# Nanobody designs against the PTS lactose transporter subunit IIB of Exiguobacterium

Target, PTS lactose transporter subunit IIB (possibly one domain of it): MKKILVVCGNGLGSSFIMELNVKKALEQMGKQADVSHTDLSTAQTEPADIYLGAKDIIISLDNGTRDIVALENVMNIEDIKAQLSTRL

Starting binder, a nanobody: DVQLVESGGGVVQPGGSLRLSCVASGYTVSTAANGWYRQAPGKEREKVAHILPGGGTDYADSAKGRFTISRDESKNTVYLQMNSLRPEDTAAYYCRALLFSTSRAYWGQGTLVTVSS

Backbone model:
Amino acid sequence: MKKILVVCGNGLGSSFIMELNVKKALEQMGKQADVSHTDLSTAQTEPADIYLGAKDIIISLDNGTRDIVALENVMNIEDIKAQLSTRL
Amino acid sequence: DVQLVESGGGVVQPGGSLRLSCVASGYTVSTAANGWYRQAPGKEREKVAHILPGGGTDYADSAKGRFTISRDESKNTVYLQMNSLRPEDTAAYYCRALLFSTSRAYWGQGTLVTVSS
Repeated sequence: MKKILVVCGNGLGSSFIMELNVKKALEQMGKQADVSHTDLSTAQTEPADIYLGAKDIIISLDNGTRDIVALENVMNIEDIKAQLSTRL
Repeated sequence: DVQLVESGGGVVQPGGSLRLSCVASGYTVSTAANGWYRQAPGKEREKVAHILPGGGTDYADSAKGRFTISRDESKNTVYLQMNSLRPEDTAAYYCRALLFSTSRAYWGQGTLVTVSS
């Protein structure tokens, strides 16, 4: 089962909202994944299969070996589904 | 088709300079996160620098003050100016693009930089 780590740099509630949207996207796709959320500093050392977040935050985790999902609009569940469909 | 073609690598002495070029096709460089990565023999690939659509740049600690990333939209090309080169900079250097519309990453084939006396 793939691990999706939802990352927020600022705003305590935004990673929770993104996590709910990811779970909703997975439900609509009929897919399963281990979804959790964390802050940017913890994410630097936490292993995951997919690192997902707002594009201007998640790019700081892009080290060339991580699978990054950068979102323009974290409320856009269809975009989340589209980007996850090629990764699950 | 996204393609990235690096050039400008070579053999230089310590203290020397090189400019790497990455010619991009299939996207516009100002719309992506473009970056340079390197891999020395027996080591993991590491980020050297990136430049974002808004022009913001970031550098690895090992590159700060010596390397400069830039782009030229008219040539759809990304550059890495490397100054004050050291033997530990010896590596294959790879151009990479992360396209935000798909979150897909694309890599060039690499160009070799050897720093030795």

Structures and binding effects alike are judged in silico, from how a model rates each interface; nothing here is measured.

## Gly56→Val / Leu98→Phe / Ser103→Asn

The starting design is the first baseline. Gly56, in CDR2, has no steady contact with the target. Leu98, in CDR3, only grazes the target's Ile59, Asp62 and Ile68. Ser103, also in CDR3, is busier: it packs against the target's Val69, its side chain hydrogen-bonds to the backbone of Ala70 and to Gln83, and its own backbone hydrogen-bonds to Arg87.

With Gly56→Val / Leu98→Phe / Ser103→Asn, the predicted hold of the binder on the target loosens. The baseline stays as it was. The model does not settle on a placement for this variant, so no new contacts can be read. Valine is bulkier and stiffer than glycine, which may disturb the CDR2 loop, but the three mutations cannot be separated here.

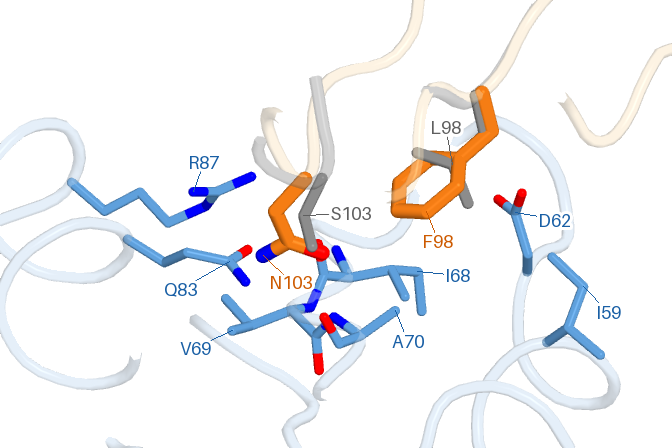
Leu98→Phe and Ser103→Asn laid onto the earlier design's pose, old side chains gray, new ones orange, and the target's Ile59, Asp62, Ile68, Val69, Ala70, Gln83 and Arg87 blue. The close-ups each come from a single predicted structure, whose polar contacts are dashed; some don't hold up in repeat predictions, and the text doesn't count them.

## Arg96→Asn / Phe100→Trp / Ser103→His

All three positions are in CDR3. Arg96 forms a salt bridge with the target's Asp62. Phe100 packs against the target's Lys55, Ile59 and Ala70. Ser103 makes the hydrogen bonds to Ala70, Gln83 and Arg87 described above.

The effect of Arg96→Asn / Phe100→Trp / Ser103→His on binding, judged against the baseline, is a predicted reduction, and the mutations are dropped. The modelled complex is too uncertain to show what replaces the old contacts. One plausible cost is charge: asparagine is neutral and cannot keep the salt bridge to Asp62.

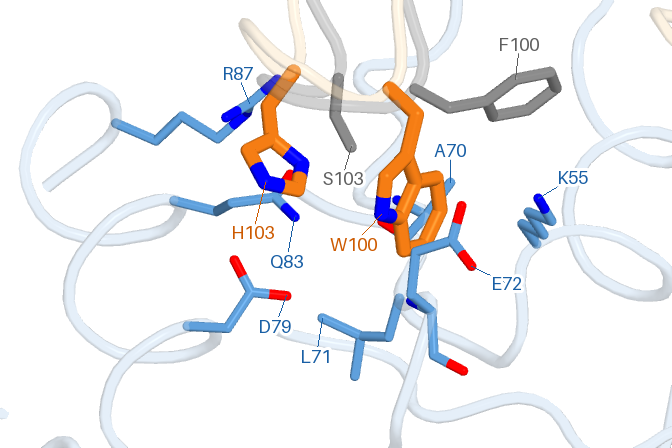
Phe100→Trp and Ser103→His laid onto the earlier design's pose, with the target's Lys55, Ala70, Leu71, Glu72, Asp79, Gln83 and Arg87.

## Leu52→Trp / Arg96→Glu / Ser103→Asp

Leu52, in CDR2, packs against the target's Ile59. Arg96 holds its salt bridge to Asp62, and Ser103 its hydrogen bonds around Ala70, Gln83 and Arg87.

If you make Leu52→Trp / Arg96→Glu / Ser103→Asp in this binder, binding to the target is expected to go down. The baseline is kept. Again there is no reliable arrangement from which to list contacts. The likeliest problem is glutamate at 96, which sets a negative charge where the baseline's arginine meets the negative Asp62, though the other two mutations may contribute.

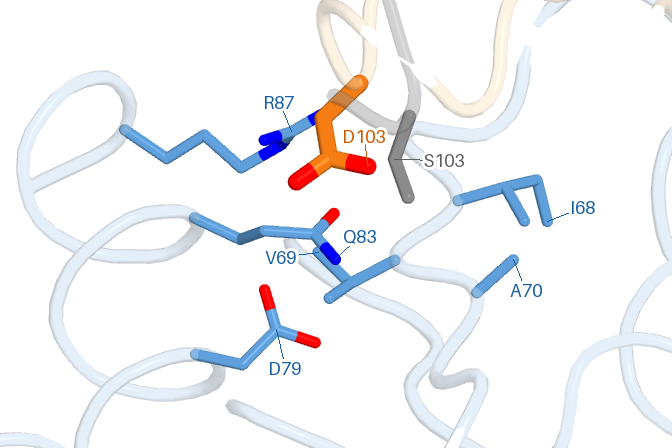
Ser103→Asp laid onto the earlier design's pose, with the target's Ile68, Val69, Ala70, Asp79, Gln83 and Arg87.

## Leu52→Gly / Leu98→Lys / Phe100→Val

These three residues share a greasy neighborhood. Leu52 packs against the target's Ile59, Leu98 brushes Ile59, Asp62 and Ile68, and Phe100 packs against Lys55, Ile59 and Ala70.

As long as Leu52→Gly / Leu98→Lys / Phe100→Val is included, the binder is predicted to underperform the baseline, which is therefore unchanged. The model offers no dependable pose. Together the mutations remove greasy surface and add a charge beside the target's isoleucines, which probably weakens this patch; how much each one matters stays open.

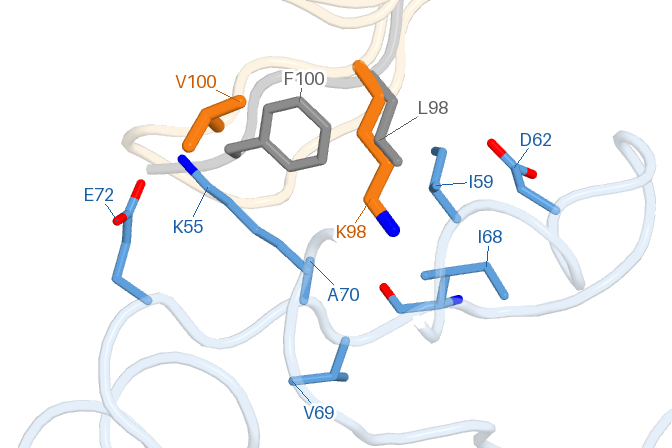
Leu98→Lys and Phe100→Val laid onto the earlier design's pose, with the target's Lys55, Ile59, Asp62, Ile68, Val69, Ala70 and Glu72.

## Phe100→Val / Thr102→Ser / Ser103→Ala

Phe100 packs against the target's Lys55, Ile59 and Ala70. Thr102, in CDR3, lightly touches Gln83 and Arg87. Ser103 contributes side-chain hydrogen bonds to Gln83 and the backbone of Ala70, plus a backbone hydrogen bond to Arg87.

With Phe100→Val / Thr102→Ser / Ser103→Ala, the binder's computed grip on the target loosens, and none of the three is carried forward. The predicted pose is too unsure to compare contact by contact. Alanine has no side-chain group able to form hydrogen bonds, so the links to Ala70 and Gln83 would be expected to disappear; the smaller Val100 may also cost packing.

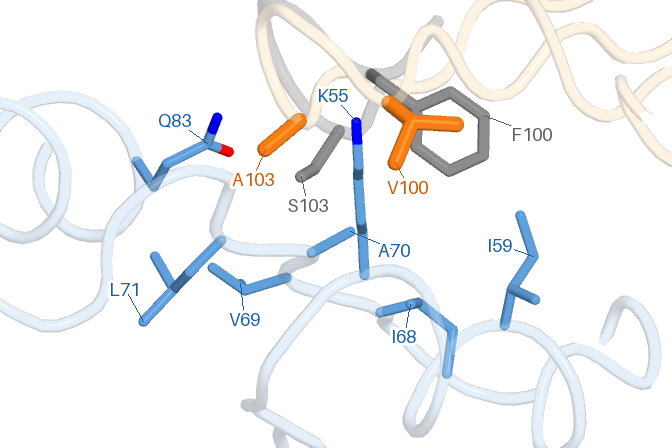
Phe100→Val and Ser103→Ala, with the target's Lys55, Ile59, Ile68, Val69, Ala70, Leu71 and Gln83.

## Ser103→Asn

This design changes one residue. Ser103 packs against the target's Val69 and hydrogen-bonds to Ala70, Gln83 and Arg87, as before.

The effect of Ser103→Asn on binding, judged against the baseline, is a predicted reduction, so serine stays. No trustworthy placement comes with the result. Asparagine is polar and could in principle form similar hydrogen bonds, so the chemistry alone does not explain the drop. Its larger side chain may simply fit poorly in these surroundings.

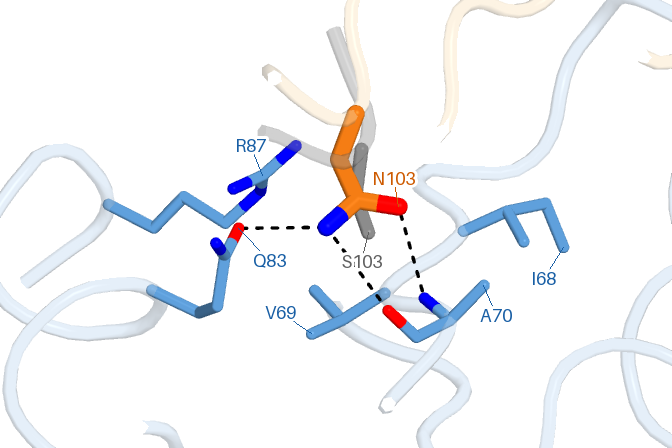
Ser103→Asn, with the target's Ile68, Val69, Ala70, Gln83 and Arg87.

## Leu52→Val / Leu98→Phe / Ser103→Asn

Here Ser103→Asn returns with two partners. Leu52 packs against the target's Ile59, Leu98 only skims Ile59, Asp62 and Ile68, and Ser103 holds its usual hydrogen bonds.

If you make Leu52→Val / Leu98→Phe / Ser103→Asn in this binder, binding to the target is predicted to go up. All three mutations enter the baseline. Phe98 now packs against the target's Ile59 and Ile68, while Val52 touches Ile59 only lightly. Asn103 keeps every hydrogen bond of the serine and adds packing on Ala70 and Gln83. The side chain of Tyr37, a framework residue, gains a hydrogen bond to the backbone of Gly64.

The larger, aromatic Phe98 probably covers the isoleucines better than leucine did. Since Ser103→Asn alone is predicted to weaken binding, the gain depends on at least one of its partners.

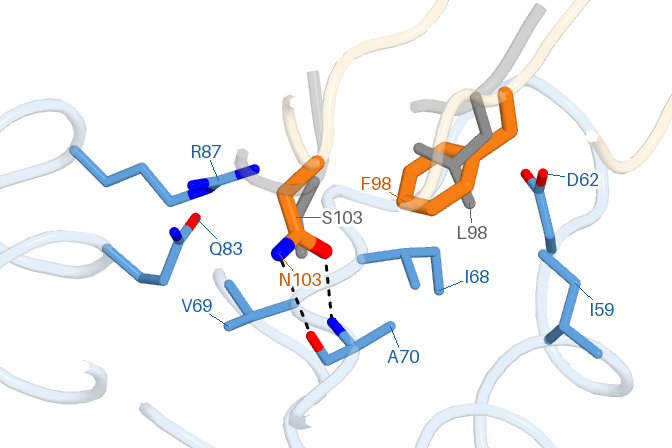
Leu98→Phe and Ser103→Asn, with the target's Ile59, Asp62, Ile68, Val69, Ala70, Gln83 and Arg87.

## Arg104→Leu

Arg104, in CDR3, hydrogen-bonds to the target's Thr86 but also sits close to Arg87, which carries the same positive charge.

As long as Arg104→Leu is included, the binder is expected to outbind the baseline, and Leu104 is carried forward. The new residue has no steady contact with the target. Elsewhere, Tyr37 gains a hydrogen bond to the backbone of Asp62, and Arg96 and Trp107 now pack on Gly64, while Asn103 loses its packing on Gln83. Relief from the repulsion between two arginines probably outweighs the lost hydrogen bond to Thr86.

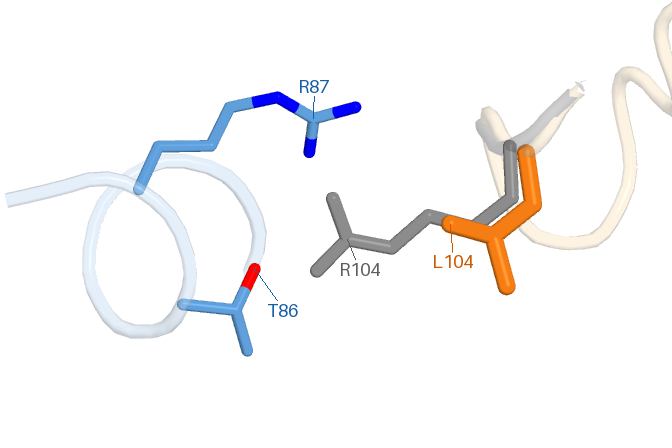
Arg104→Leu, with the target's Thr86 and Arg87.

## Arg96→Ile / Phe100→Asn / Asn103→Lys

In the current baseline, Arg96 pairs with the target's Asp62 and packs on Gly64. Phe100 packs against Lys55, Ile59 and Ala70. Asn103 packs on Val69 and hydrogen-bonds to Ala70, Gln83 and Arg87.

With Arg96→Ile / Phe100→Asn / Asn103→Lys, the predicted hold of the binder on the target loosens greatly. The baseline stands. The model cannot place the variant with any assurance. Asparagine at 100 puts a polar side chain where an aromatic one covered greasy surface, a likely part of the loss, but all three contacts are altered at once.

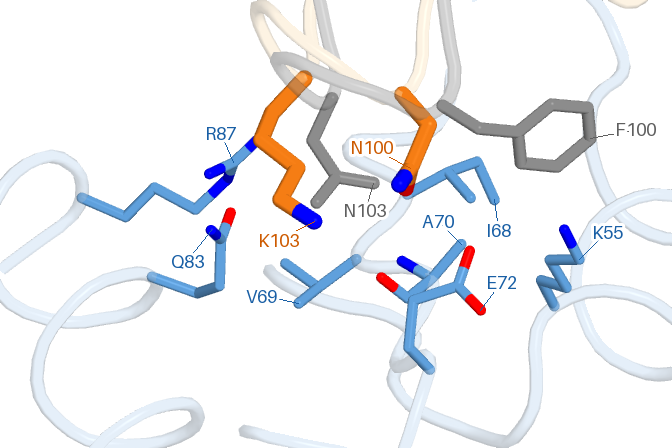
Phe100→Asn and Asn103→Lys laid onto the earlier design's pose, with the target's Lys55, Ile68, Val69, Ala70, Glu72, Gln83 and Arg87.

## Arg96→Glu / Phe100→Tyr / Asn103→Met

The same three positions change again, from the same contacts: the salt bridge to Asp62, the packing of Phe100, and the hydrogen bonds of Asn103.

The effect of Arg96→Glu / Phe100→Tyr / Asn103→Met on binding, judged against the baseline, is a large predicted reduction, and nothing is kept. No firm pose emerges. Glutamate again swaps attraction to the target's Asp62 for likely repulsion. Whether the milder step from phenylalanine to tyrosine matters cannot be told from this design.

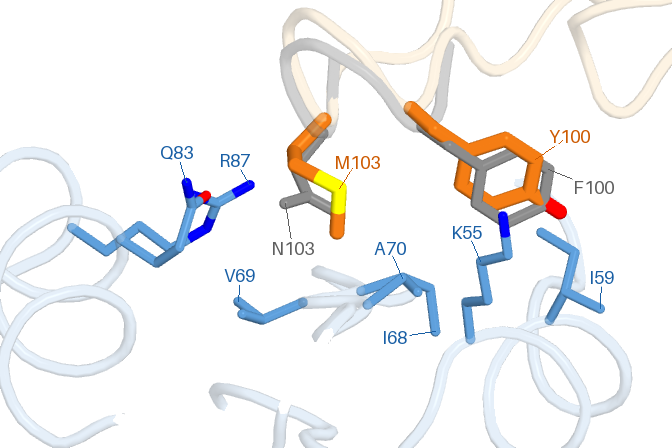
Phe100→Tyr and Asn103→Met laid onto the earlier design's pose, with the target's Lys55, Ile59, Ile68, Val69, Ala70, Gln83 and Arg87.

## Val52→Ile / Arg96→Ile / Thr102→Val

Val52 lightly touches the target's Ile59, and Thr102 lightly touches Gln83. Arg96 has the weightier role, with its salt bridge to Asp62 and its packing on Gly64.

If you make Val52→Ile / Arg96→Ile / Thr102→Val in this binder, binding to the target is predicted to go down sharply. The baseline is retained. The modelled interface is left unresolved. Isoleucine at 96 has no charge to offer Asp62, which is the most obvious loss, although the other mutations are not cleared.

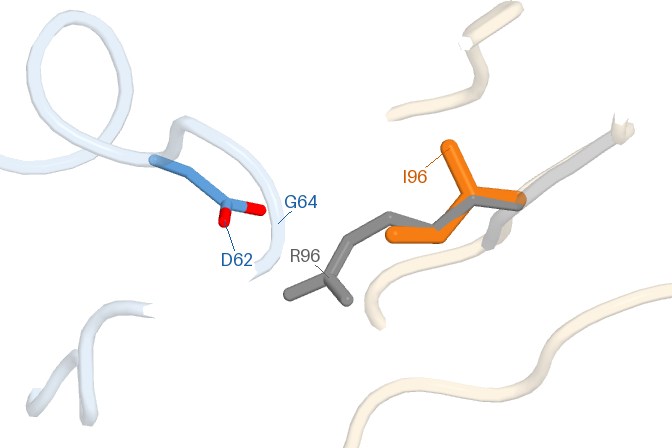
Arg96→Ile laid onto the earlier design's pose, with the target's Asp62 and Gly64.

## Gly56→Val

Gly56→Val is now tried alone. Gly56 makes no steady contact with the target.

As long as Gly56→Val is included, the binder is predicted to underperform the baseline, so glycine stays. Val56 also makes no steady contact; the one listed change is that Arg96 no longer packs on Gly64. That says little about the cause. A stiffer, bulkier residue in the CDR2 loop may act indirectly.

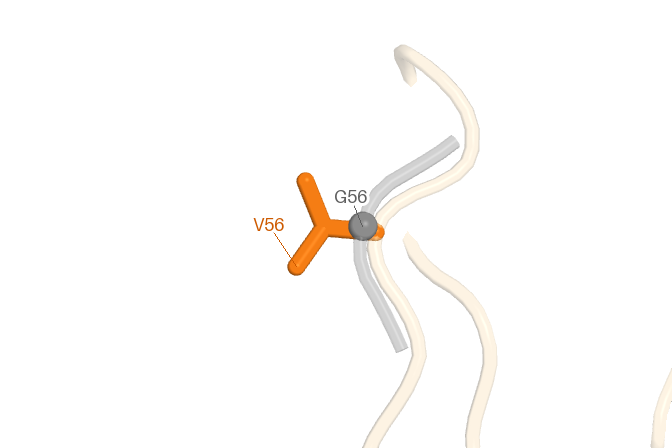
Gly56→Val, with no target residue close enough to be drawn.

## Ala33→Ser / Asp58→Thr / Ser101→Arg

Ala33, in CDR1, packs against the target's Ile59. Asp58, in CDR2, and Ser101, in CDR3, have no steady contact with the target.

With Ala33→Ser / Asp58→Thr / Ser101→Arg, the binder's predicted hold on the target tightens greatly, and all three mutations join the baseline. The pose shifts. Ser33 hydrogen-bonds to the target's Asp62, and the side chain of Thr58 to the backbone of Asn63. Lys47, in the framework, gains a hydrogen bond to the backbone of Asn63 and packs on Thr65, while His50, in CDR2, packs on Asp62. Tyr37 gives up its hydrogen bond to the backbone of Asp62 and its packing on Asn63 and Gly64. Arg101 still has no steady contact.

The new small polar side chains probably suit this polar loop of the target, but the mutations arrive together and their shares are unknown.

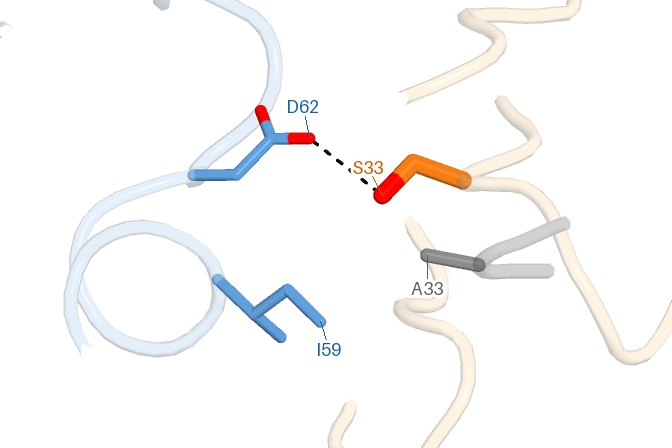
Ala33→Ser, with the target's Ile59 and Asp62.

## Phe98→Trp

In the shifted pose, Phe98 packs against the target's Ile68.

The effect of Phe98→Trp on binding, judged against the baseline, is a large predicted reduction, and phenylalanine stays. The model finds no settled position for the variant. Tryptophan is also greasy and aromatic, so its greater size is the likelier difficulty.

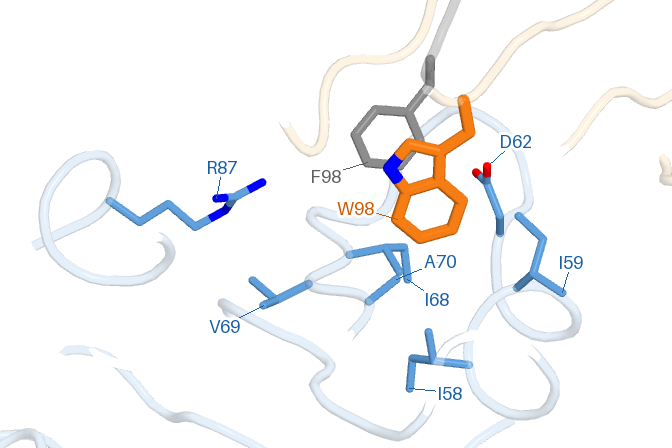
Phe98→Trp, with the target's Ile58, Ile59, Asp62, Ile68, Val69, Ala70 and Arg87.

## Phe98→Tyr

The same residue, with the same packing on Ile68, is changed to a side chain of nearly the same shape.

If you make Phe98→Tyr in this binder, binding to the target is predicted to go down by a wide margin. The baseline is unchanged, and the variant's contacts remain undetermined. Tyrosine differs from phenylalanine by one hydroxyl group, so a polar group near greasy Ile68 may be poorly tolerated.

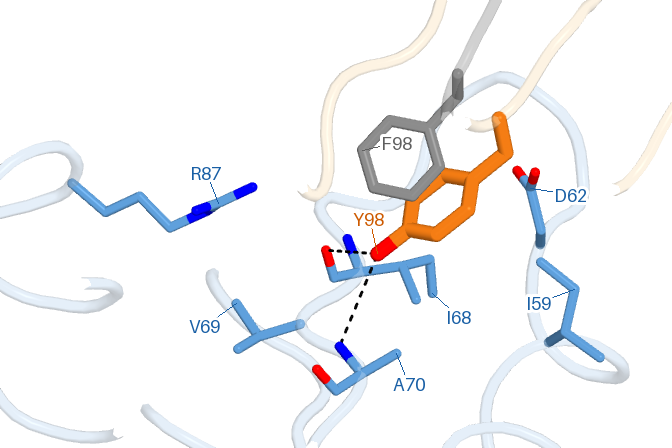
Phe98→Tyr, with the target's Ile59, Asp62, Ile68, Val69, Ala70 and Arg87.

## Ser33→Ala / Phe98→Glu / Asn103→Asp

Ser33 hydrogen-bonds to the target's Asp62, and Phe98 packs on Ile68. Asn103 packs on Val69 and Gln83 and hydrogen-bonds to Ala70, Gln83 and Arg87.

As long as Ser33→Ala / Phe98→Glu / Asn103→Asp is included, the binder is expected to fall far short of the baseline, which stays in place. No clear pose is available. A charged glutamate is a poor match for Ile68 and probably contributes, alongside whatever the other two mutations cost.

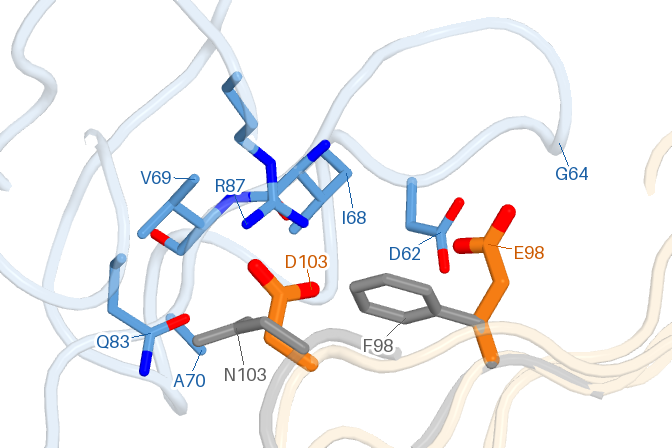
Phe98→Glu and Asn103→Asp laid onto the earlier design's pose, with the target's Asp62, Gly64, Ile68, Val69, Ala70, Gln83 and Arg87.

## Arg96→Tyr / Phe98→Gly / Asn103→Ser

In this pose Arg96 merely grazes the target's Gly64. Phe98 packs on Ile68, and Asn103 keeps its packing and hydrogen bonds. Asn103→Ser restores the starting residue.

With Arg96→Tyr / Phe98→Gly / Asn103→Ser, the predicted hold of the binder on the target loosens greatly, and the mutations are discarded. The interface cannot be modelled with certainty. Glycine has no side chain to cover Ile68, a probable share of the loss.

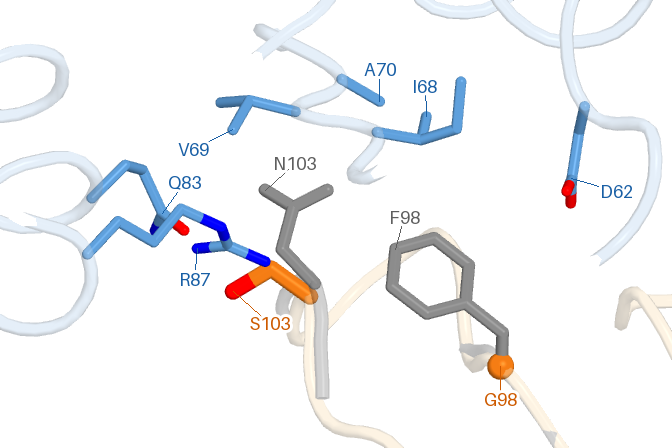
Phe98→Gly and Asn103→Ser laid onto the earlier design's pose, with the target's Asp62, Ile68, Val69, Ala70, Gln83 and Arg87.

## The best design

The best design is the baseline set by Ala33→Ser / Asp58→Thr / Ser101→Arg, which also carries Leu52→Val, Leu98→Phe, Ser103→Asn and Arg104→Leu. It is predicted to bind far better than the start, with a confidently modelled interface. Whether it really binds is unknown.

Best design: DVQLVESGGGVVQPGGSLRLSCVASGYTVSTASNGWYRQAPGKEREKVAHIVPGGGTTYADSAKGRFTISRDESKNTVYLQMNSLRPEDTAAYYCRAFLFRTNLAYWGQGTLVTVSS

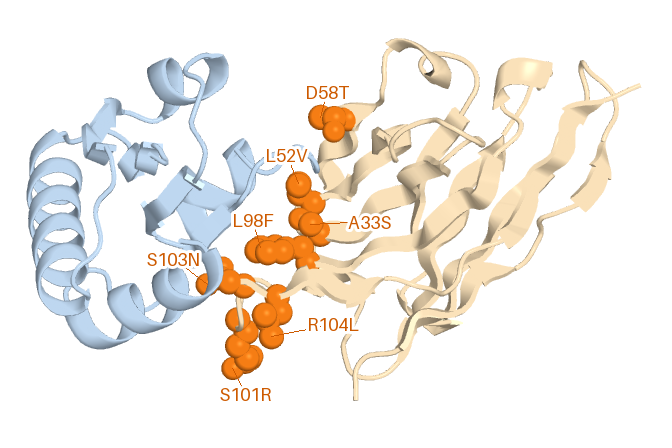
The whole final complex, target pale blue and binder pale orange, with the side chains that differ from the start as orange spheres.

## What this target wants from a binder

The predictions favor a greasy center in CDR3. Position 98 has the clearest evidence: phenylalanine suits Ile68, and tryptophan or tyrosine alone is enough to spoil the prediction. Phe100 covers Lys55, Ile59, Asp62, Ile68 and Ala70; valine, tryptophan, tyrosine and asparagine all appear in weaker designs, though always with other mutations.

Position 103 favors a side chain that can hydrogen-bond to Gln83 and the backbone of Ala70. Asparagine does this in the best design, but its value depends on its surroundings, since alone in the starting design it is predicted to hurt.

Around the target's loop from Asp62 to Thr65, the predictions favor polar partners: Ser33, Thr58, Lys47 and His50, with Tyr37 reaching Gly64. Lys47, His50 and Tyr37 were never varied, so their case rests on contacts alone. In CDR2, a modest greasy residue at 52 and Pro53 meet Ile59.

The predictions disfavor a positive charge at 104, close to Arg87, and valine in place of Gly56. Keeping Arg96 looks prudent: every design that replaces it is predicted to be weaker, but never as a single mutation, and in the best pose it no longer has a major contact.